# Mutating an antibody against a Janthinobacterium thioredoxin

Target, thioredoxin from an unclassified Janthinobacterium (possibly one domain of the protein): MGNFVDLSAEAFSNFIREGDTIVLFSASWCRPCNEMKPVFQTLANELTDRARFGVIDSAVSPTVAVTMGVRSVPSIVLFRDGRLRLMLSGQRTLAAVKQAIVEELQEPS

Starting antibody Fv, heavy and light variable domains: VH: EVQLQQSGAELVRAGSSVKMSCKASGYTFTYHFMNWVKQRPGQGLEWIGYINTYSGNAKYNEKFKGKTTLTVDKSSSTAYMQLRSLTSEDSAVYFCARNDVVSPTPDGDYWGQGTTLTVSS VL: DIQMTQTTSSLSASLGDRVTISCRASQDISNYLNWYQQKPDGTVSLLIYYADDLQSGVPSRFSGSGSGTDYSLTISNLEQEDIATYFCQQDYTDPSTFGGGTKLEIK

Predicted structure:
């Protein structure tokens, strides 16, 4: 269906360790998160050759969000080789999210 | 029971500094961000900033950068706010508030009782 | 910064009334709008988040509505315990900002 992986807390560190990864911090009963999921799905499909995409449920794995400095959901976060490069908090349009991510992916390490 | 117990009222002179505390209990302190909010008498609320209680990193409303320093002591589950170079504009009630990543649903939103600061000339 | 305006600073109503408190944002905040209640003793609590979602434990006589720049809090069947000041807050962009508050009194 989508070009993203549902992440557990245990899998998170390995997932972001190498390369460009984009993670949606979400929660299943969070209504703005549910509205953001189609945007994230479209983004993952369009950029599948540029980054790996994952989703983590912050209600199930709250320590990951706090450890990574993510204070609210939904948030889309870009990691490069395990380091946070970009954080987009709140509900956003596909165009705005894609522009920010593409610009960040083009930056040197 | 989640509780945020703030330090007592302060009366200080202009030009000095003050440090107030917010002691958390009833939950795992490092799992939640701590926000600080200012309320001047008869006025609304202003968001000052938050601190990541795990990392100790803070983010500030630009209006309060340079005025405010947020810190935590994990061993005592206590957050601190220091205000420097006090003026009468700093006289207010200051709240700490626990904000969660998914704050409304599993653990809710909790506020301390407020600390009243009065700055005299 | 996004400015939040509550044009009504105080409101008097009778027990059992339905009251509506308005809040306007200076730009579209995409329903990232919270409502807080501050009791006379200074106690602050969250009532509504994301424009119309009721916080756990809050009576169903409270409801939120609106979108874009215009939002409202409605209290149906007003009770004595509803004497408070009500604040809206946008949580769309940093810095988060609050409206000036609407003080509700029972006459």
């Amino acid at each position: 269906m989508g070009n993203f992986v549902d992440l557990s807390a245990e899998a998170f560190s390995n997932f972001i360790r190498e390369g460009d990864t984009i993670v949606l911090f979400s929660a299943s009963w969070c209504r703005p998160c549910n509205e953001m999921k189609p945007v994230f799905q479209t983004l993952a499909n369009e950029l599948t050759d540029r980054a790996r995409f994952g989703v983590i449920d912050s209600a199930v794995s709250p320590t990951v969000a706090v450890t990574m400095g993510v204070r609210s959901v939904p948030s889309i976060v870009l990691f490069r080789d395990g380091r946070l490069r970009l954080m987009l908090s709140g509900q956003r349009t596909l165009a705005a999210v894609k522009q920010a991510i593409v610009e960040e992916l083009q930056e040197p390490s | 029971e989640v509780q945020l117990q703030q330090s007592g009222a302060e009366l200080v002179r202009a030009g000095s500094s003050v440090k107030m505390s917010c002691k958390a209990s009833g939950y795992t302190f490092t799992y939640h961000f701590m926000n600080w909010v200012k309320q001047r008498p008869g006025q609304g609320l202003e968001w000052i900033g938050y601190i990541n209680t795990y990392s100790g990193n803070a983010k500030y409303n630009e209006k309060f950068k340079g005025k405010t320093t947020l810190t935590v002591d994990k061993s005592s589950s206590t957050a601190y706010m220091q205000l420097r170079s006090l003026t009468s504009e700093d006289s207010a009630v200051y709240f700490c508030a626990r904000n969660d990543v998914v704050s409304p649903t599993p653990d809710g939103d909790y506020w301390g009782q407020g600390t009243t600061l009065t700055v005299s000339s | 910064d996004i400015q939040m305006t509550q044009t009504t600073s105080s409101l008097s109503a009778s027990l059992g009334d339905r009251v509506t408190i308005s809040c306007r944002a200076s730009q579209d905040i995409s329903n990232y709008l919270n409502w807080y209640q501050q009791k006379p003793d200074g106690t602050v609590s969250l009532l509504i988040y994301y424009a119309d979602d009721l916080q756990s434990g809050v009576p169903s006589r409270f409801s939120g509505s609106g979108s874009g720049t215009d939002y409202s809090l409605t209290i149906s069947n007003l009770e004595q315990e509803d004497i408070a000041t009500y604040f809206c807050q946008q949580d769309y962009t940093d810095p988060s900002t609050f409206g000036g508050g609407t003080k509700l009194e029972i006459k």

The site on the target comprised Arg31, Pro32, Pro62, Thr63, Val66 and Thr67 in helices, with Trp29, Cys30, Ser58, Ala59, Gly69 to Val73, Gly90 and Gln91 in loops. Numbering runs sequentially along each chain, without an antibody numbering scheme.

All structures and binding effects here are model predictions, and experiments might disagree. Each mutant was built on and compared with the baseline, the best design up to that point. The first baseline was the starting antibody, which the model could not place confidently on the target.

## 1. Heavy 33 and light 52

The first mutant had methionine in place of heavy Phe33 (CDR-H1) and glutamine in place of light Asp52 (CDR-L2). Neither original residue had reliable contacts. The pair was predicted to impair binding and was dropped. Placement remained uncertain, so neither mutation could be singled out.

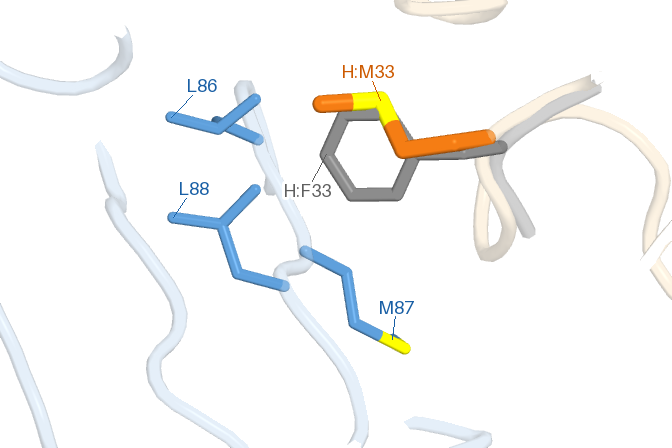
Methionine (orange) in place of heavy Phe33 (gray), with target Leu86, Met87 and Leu88 (blue) and the old binder overlaid on the new pose. Here and below, any dashes link polar atoms that lie close in one sampled model; the description keeps to bonds found in a majority of the models.

## 2. Heavy 106

Glutamate went in place of heavy Pro106, a CDR-H3 residue whose contacts were also undefined. Predicted affinity hardly moved, and the baseline stood. The glutamate found no consistent partner.

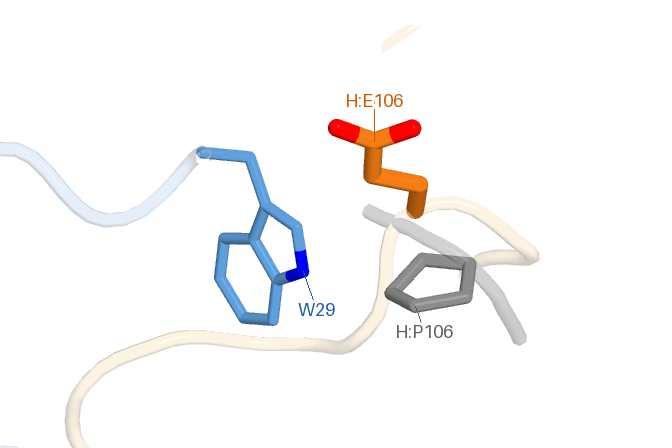
Glutamate in place of heavy Pro106, with target Trp29.

## 3. Heavy 99 and 106

This mutant combined glutamate in place of heavy Asn99 with glutamate in place of heavy Pro106, both in the still unplaced CDR-H3. Predicted affinity increased greatly, and it became the baseline.

Glu99 lay against target Arg71 and formed a salt bridge with it, while Glu106 still lacked a stable contact. Since Glu106 alone had changed little, the new charge pair probably anchored the antibody, although Glu99 was never tested without Glu106.

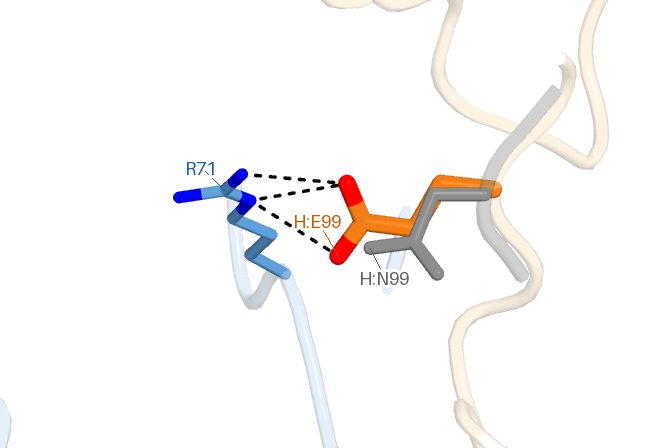
Glutamate in place of heavy Asn99, with target Arg71.

## 4. Heavy 31

Tryptophan was tried in place of heavy Tyr31, which rested against target Pro62 and Thr63 from CDR-H1. The mutation was predicted to be harmless but no help, and was not kept. Tryptophan touched only Thr63, so a larger ring apparently offered nothing extra.

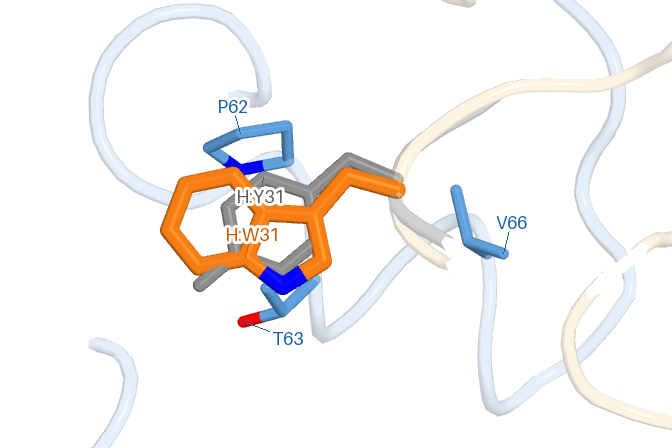
Tryptophan in place of heavy Tyr31, with target Pro62, Thr63 and Val66.

## 5. Heavy 108

Next came phenylalanine in place of heavy Gly108, a CDR-H3 residue with no lasting hold on the target. The result was a better predicted binder and the new baseline.

Phe108 made no steady contact either, but the interface shifted. Heavy Phe33 reached target Gly69, heavy Pro104 met target Pro32, and heavy Ser103 formed a backbone-to-backbone hydrogen bond with target Val73. Meanwhile, heavy Asn35 lost its hydrogen bond to target Arg71, and heavy Val101 left target Ala65 and Ser72. Replacing a flexible glycine may have favored a better-fitting loop shape.

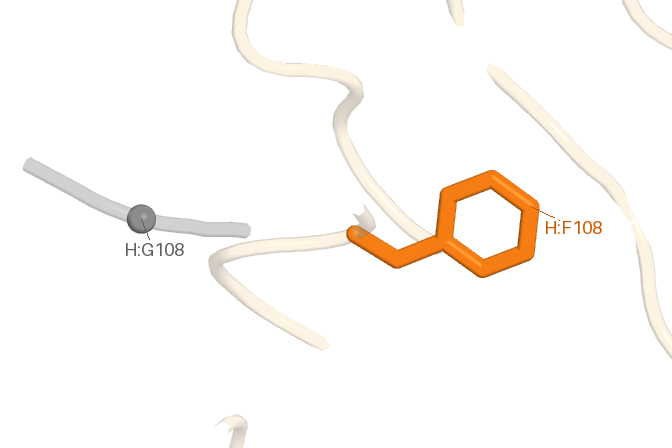
Phenylalanine in place of heavy Gly108, with the old binder overlaid on the new pose and no target residue near enough to draw.

## 6. Heavy 31

Glutamine was put in place of heavy Tyr31, the neighbor of target Pro62 and Thr63. By the model, this mutant was more likely to bind, and it was carried forward. Gln31 kept the Pro62 contact and hydrogen-bonded to Thr63. A flexible amide seemed to suit the threonine's hydroxyl better than either aromatic ring had.

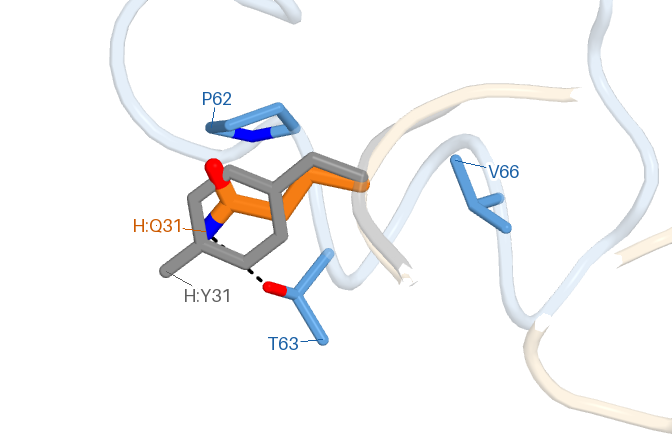
Glutamine in place of heavy Tyr31, with target Pro62, Thr63 and Val66.

## 7. Heavy 102

Threonine went in place of heavy Val102, which sat against target Ser58 and Ala59 from CDR-H3. Predicted affinity was about the same, so valine stayed. Thr102 kept those neighbors and added target Trp29, while heavy Val101 reached target Arg71. The similar branched shape probably preserved the fit, but extra contacts brought no evident gain.

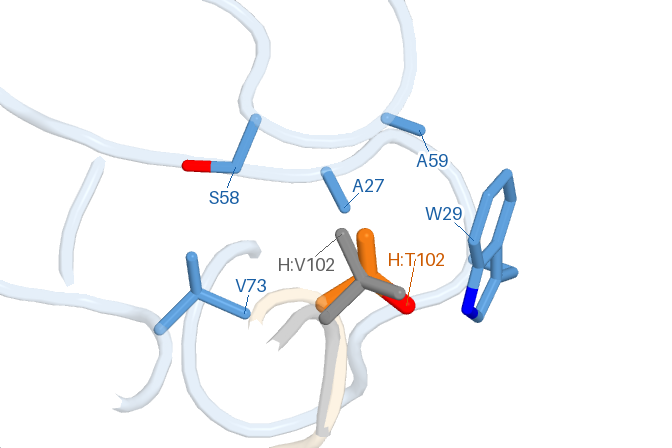
Threonine in place of heavy Val102, with target Ala27, Trp29, Ser58, Ala59 and Val73.

## 8. Heavy 106

This mutant had leucine in place of heavy Glu106, which by now lay along target Arg71 and formed its own salt bridge with it. The exchange was predicted to be harmless, though without benefit, and Glu106 remained. Leucine gave up the bridge but still pressed against the arginine, suggesting that nonpolar contact could substitute for charge here.

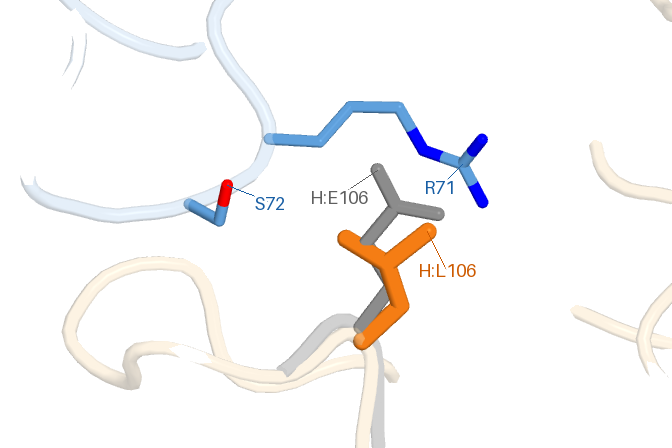
Leucine in place of heavy Glu106, with target Arg71 and Ser72.

## 9. Heavy 52

Leucine was tried in place of heavy Asn52, a CDR-H2 residue hydrogen-bonded to the backbone of target Val66. Predicted affinity decreased sharply, and the mutant was discarded.

Leu52 only grazed target Val66 and Gly69, although heavy Val101 gained contact with Val66. Leucine is close to asparagine in size but its side chain cannot hydrogen-bond, so it probably left that backbone group without a partner.

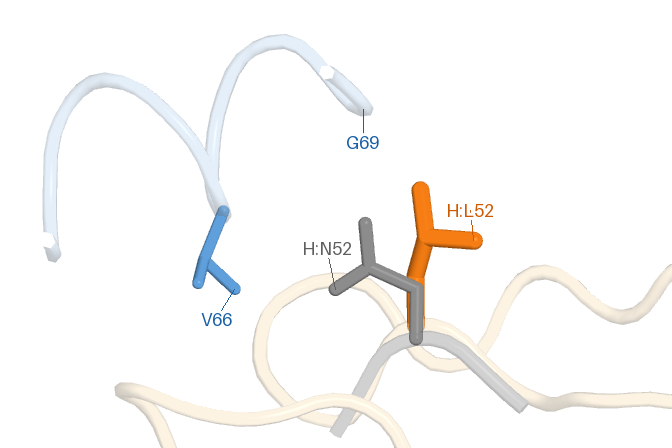
Leucine in place of heavy Asn52, with target Val66 and Gly69.

## 10. Light 50

Phenylalanine went in place of light Tyr50, which leaned on target Pro32 from CDR-L2. Predicted binding was essentially unchanged, as was the baseline. The ring still met the proline, so the tyrosine hydroxyl appeared dispensable.

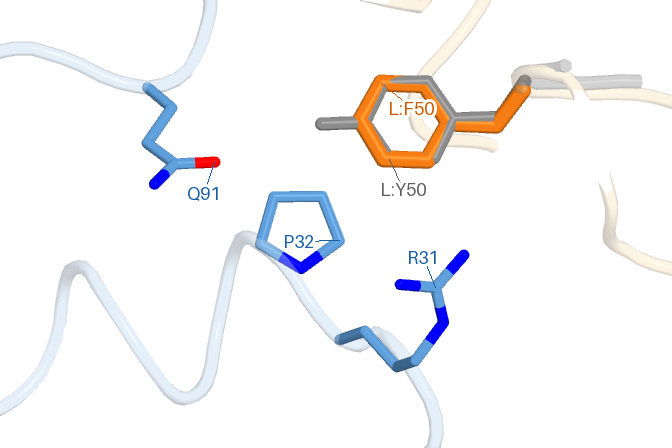
Phenylalanine in place of light Tyr50, with target Arg31, Pro32 and Gln91.

## 11. Heavy 104

Here alanine stood in place of heavy Pro104, the CDR-H3 residue touching target Pro32. This made a poorer predicted binder, and proline was retained. Alanine also touched Pro32, so the contacts alone did not explain the loss. Proline's ring may have stiffened the loop beside heavy Ser103 and its backbone hydrogen bond.

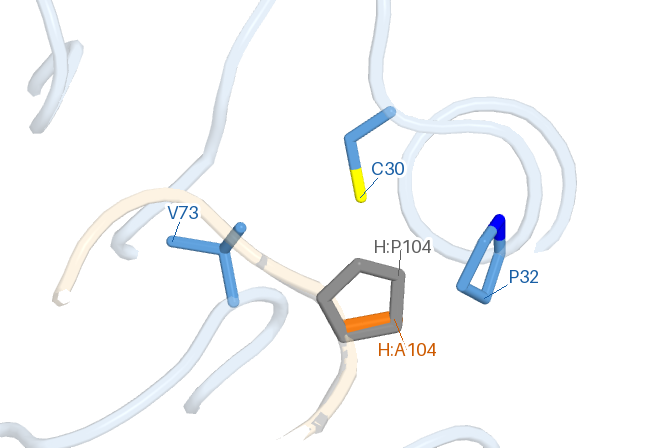
Alanine in place of heavy Pro104, with target Cys30, Pro32 and Val73.

## 12. Heavy 99

Tryptophan was put in place of heavy Glu99, which lay against target Arg71 in a salt bridge. The model judged this mutant far less likely to bind, and it was set aside.

Trp99 still touched the arginine and hydrogen-bonded to its backbone, but the bridge was gone, and positively charged heavy Lys59 now sat near Arg71. Heavy Phe33 lost target Val70, while heavy Val101 gained target Val66 and Arg71. The new contacts apparently could not make up for the missing negative charge.

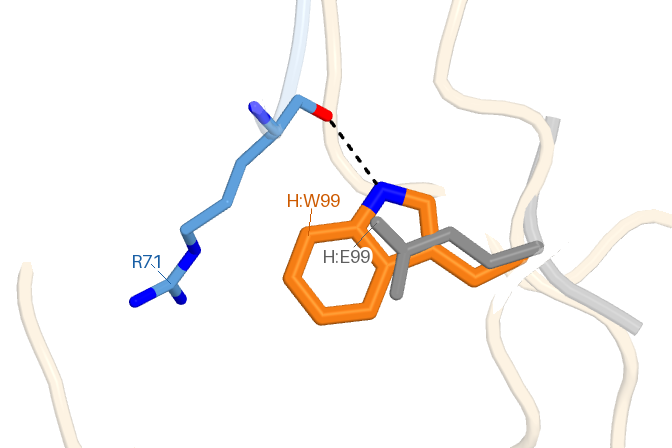
Tryptophan in place of heavy Glu99, with target Arg71.

## 13. Heavy 106

This mutant restored proline in place of heavy Glu106, another salt-bridge partner of target Arg71. The reversal was predicted to be harmful and was not adopted.

Proline still touched Arg71, without the bridge. Because leucine had been tolerated, lost charge alone was an unlikely explanation. Proline may have constrained the loop or covered the arginine less well, costs that would not have shown in mutant 2, before the antibody had a settled position.

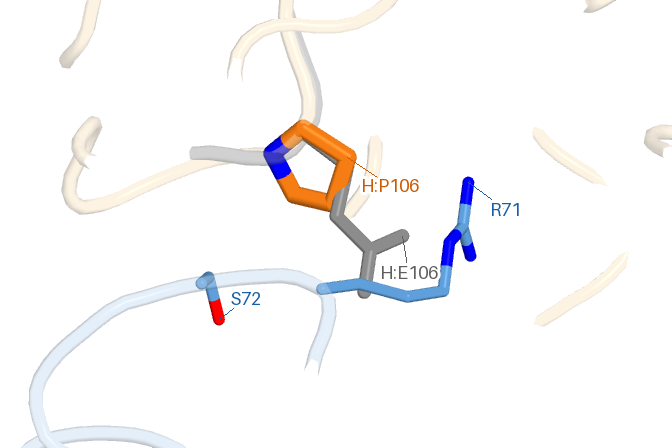
Proline in place of heavy Glu106, with target Arg71 and Ser72.

## 14. Heavy 50 and 106

Histidine in place of heavy Tyr50 (CDR-H2) was paired with serine in place of heavy Glu106. Both original residues contacted target Arg71, the glutamate through a salt bridge. Predicted affinity decreased, and neither mutation was kept.

His50 touched and hydrogen-bonded to Arg71, whereas Ser106 scarcely reached target Arg71 and Ser72. Heavy Phe33 again lost target Val70, and heavy Val101 gained target Val66 and Arg71. Smaller side chains may have enclosed the arginine less well, but their separate effects were unknown.

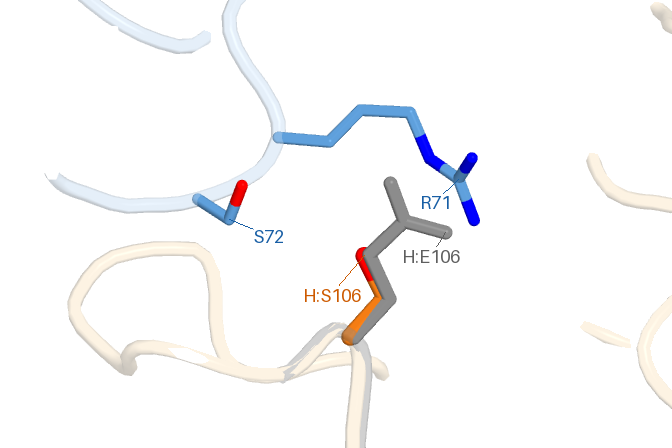
Serine in place of heavy Glu106, with target Arg71 and Ser72.

## 15. Light 32

Leucine went in place of light Tyr32, a CDR-L1 residue that brushed target Gly90 and Gln91. The mutation was predicted to be neutral, and the baseline held. Leucine made no persistent contact, suggesting that this edge of the interface contributed little.

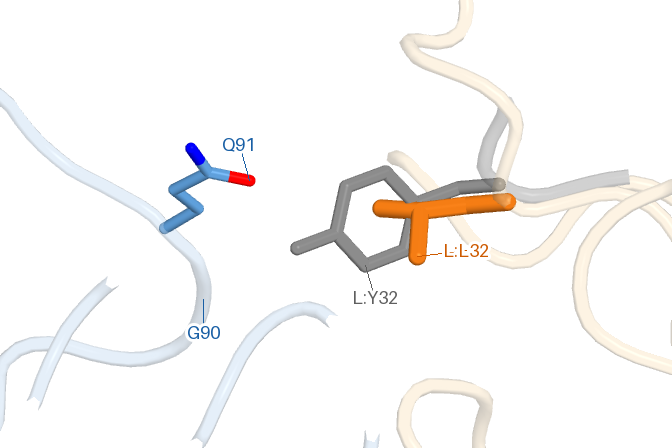
Leucine in place of light Tyr32, with target Gly90 and Gln91.

## The final design and what the target wants

The best design was mutant 6: VH: EVQLQQSGAELVRAGSSVKMSCKASGYTFTQHFMNWVKQRPGQGLEWIGYINTYSGNAKYNEKFKGKTTLTVDKSSSTAYMQLRSLTSEDSAVYFCAREDVVSPTEDFDYWGQGTTLTVSS VL: DIQMTQTTSSLSASLGDRVTISCRASQDISNYLNWYQQKPDGTVSLLIYYADDLQSGVPSRFSGSGSGTDYSLTISNLEQEDIATYFCQQDYTDPSTFGGGTKLEIK

It carried heavy Gln31, Glu99, Glu106 and Phe108, with the light chain unchanged. It was a far better predicted binder than the start, though its modelled interface was only moderately confident.

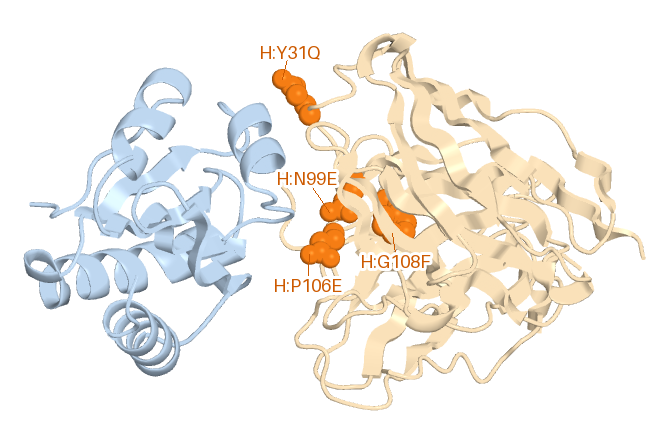
The final complex, with the target pale blue, the binder pale orange and the side chains that differ from the start as orange spheres.

Above all, the predictions favored surrounding target Arg71, with glutamate at heavy 99, aromatic rings at heavy 33 and 50, and glutamate or leucine at heavy 106. They also favored amides at heavy 52 and 31, hydrogen-bonding to the target's Val66 backbone and to Thr63.

In CDR-H3, the model preferred proline at heavy 104 and phenylalanine over glycine at heavy 108, possibly for loop shape, and accepted valine or threonine at heavy 102. Either tyrosine or phenylalanine at light 50 suited target Pro32. Light Asp52 and Asp53 formed salt bridges with target Arg31 and heavy Tyr54 touched target Thr67, but none was tested alone.

The predictions argued most strongly against trading the charge at heavy 99 or the hydrogen bond at heavy 52 for hydrophobic side chains. They also disfavored alanine at heavy 104, proline at heavy 106, and shrinking heavy 50 and 106 together.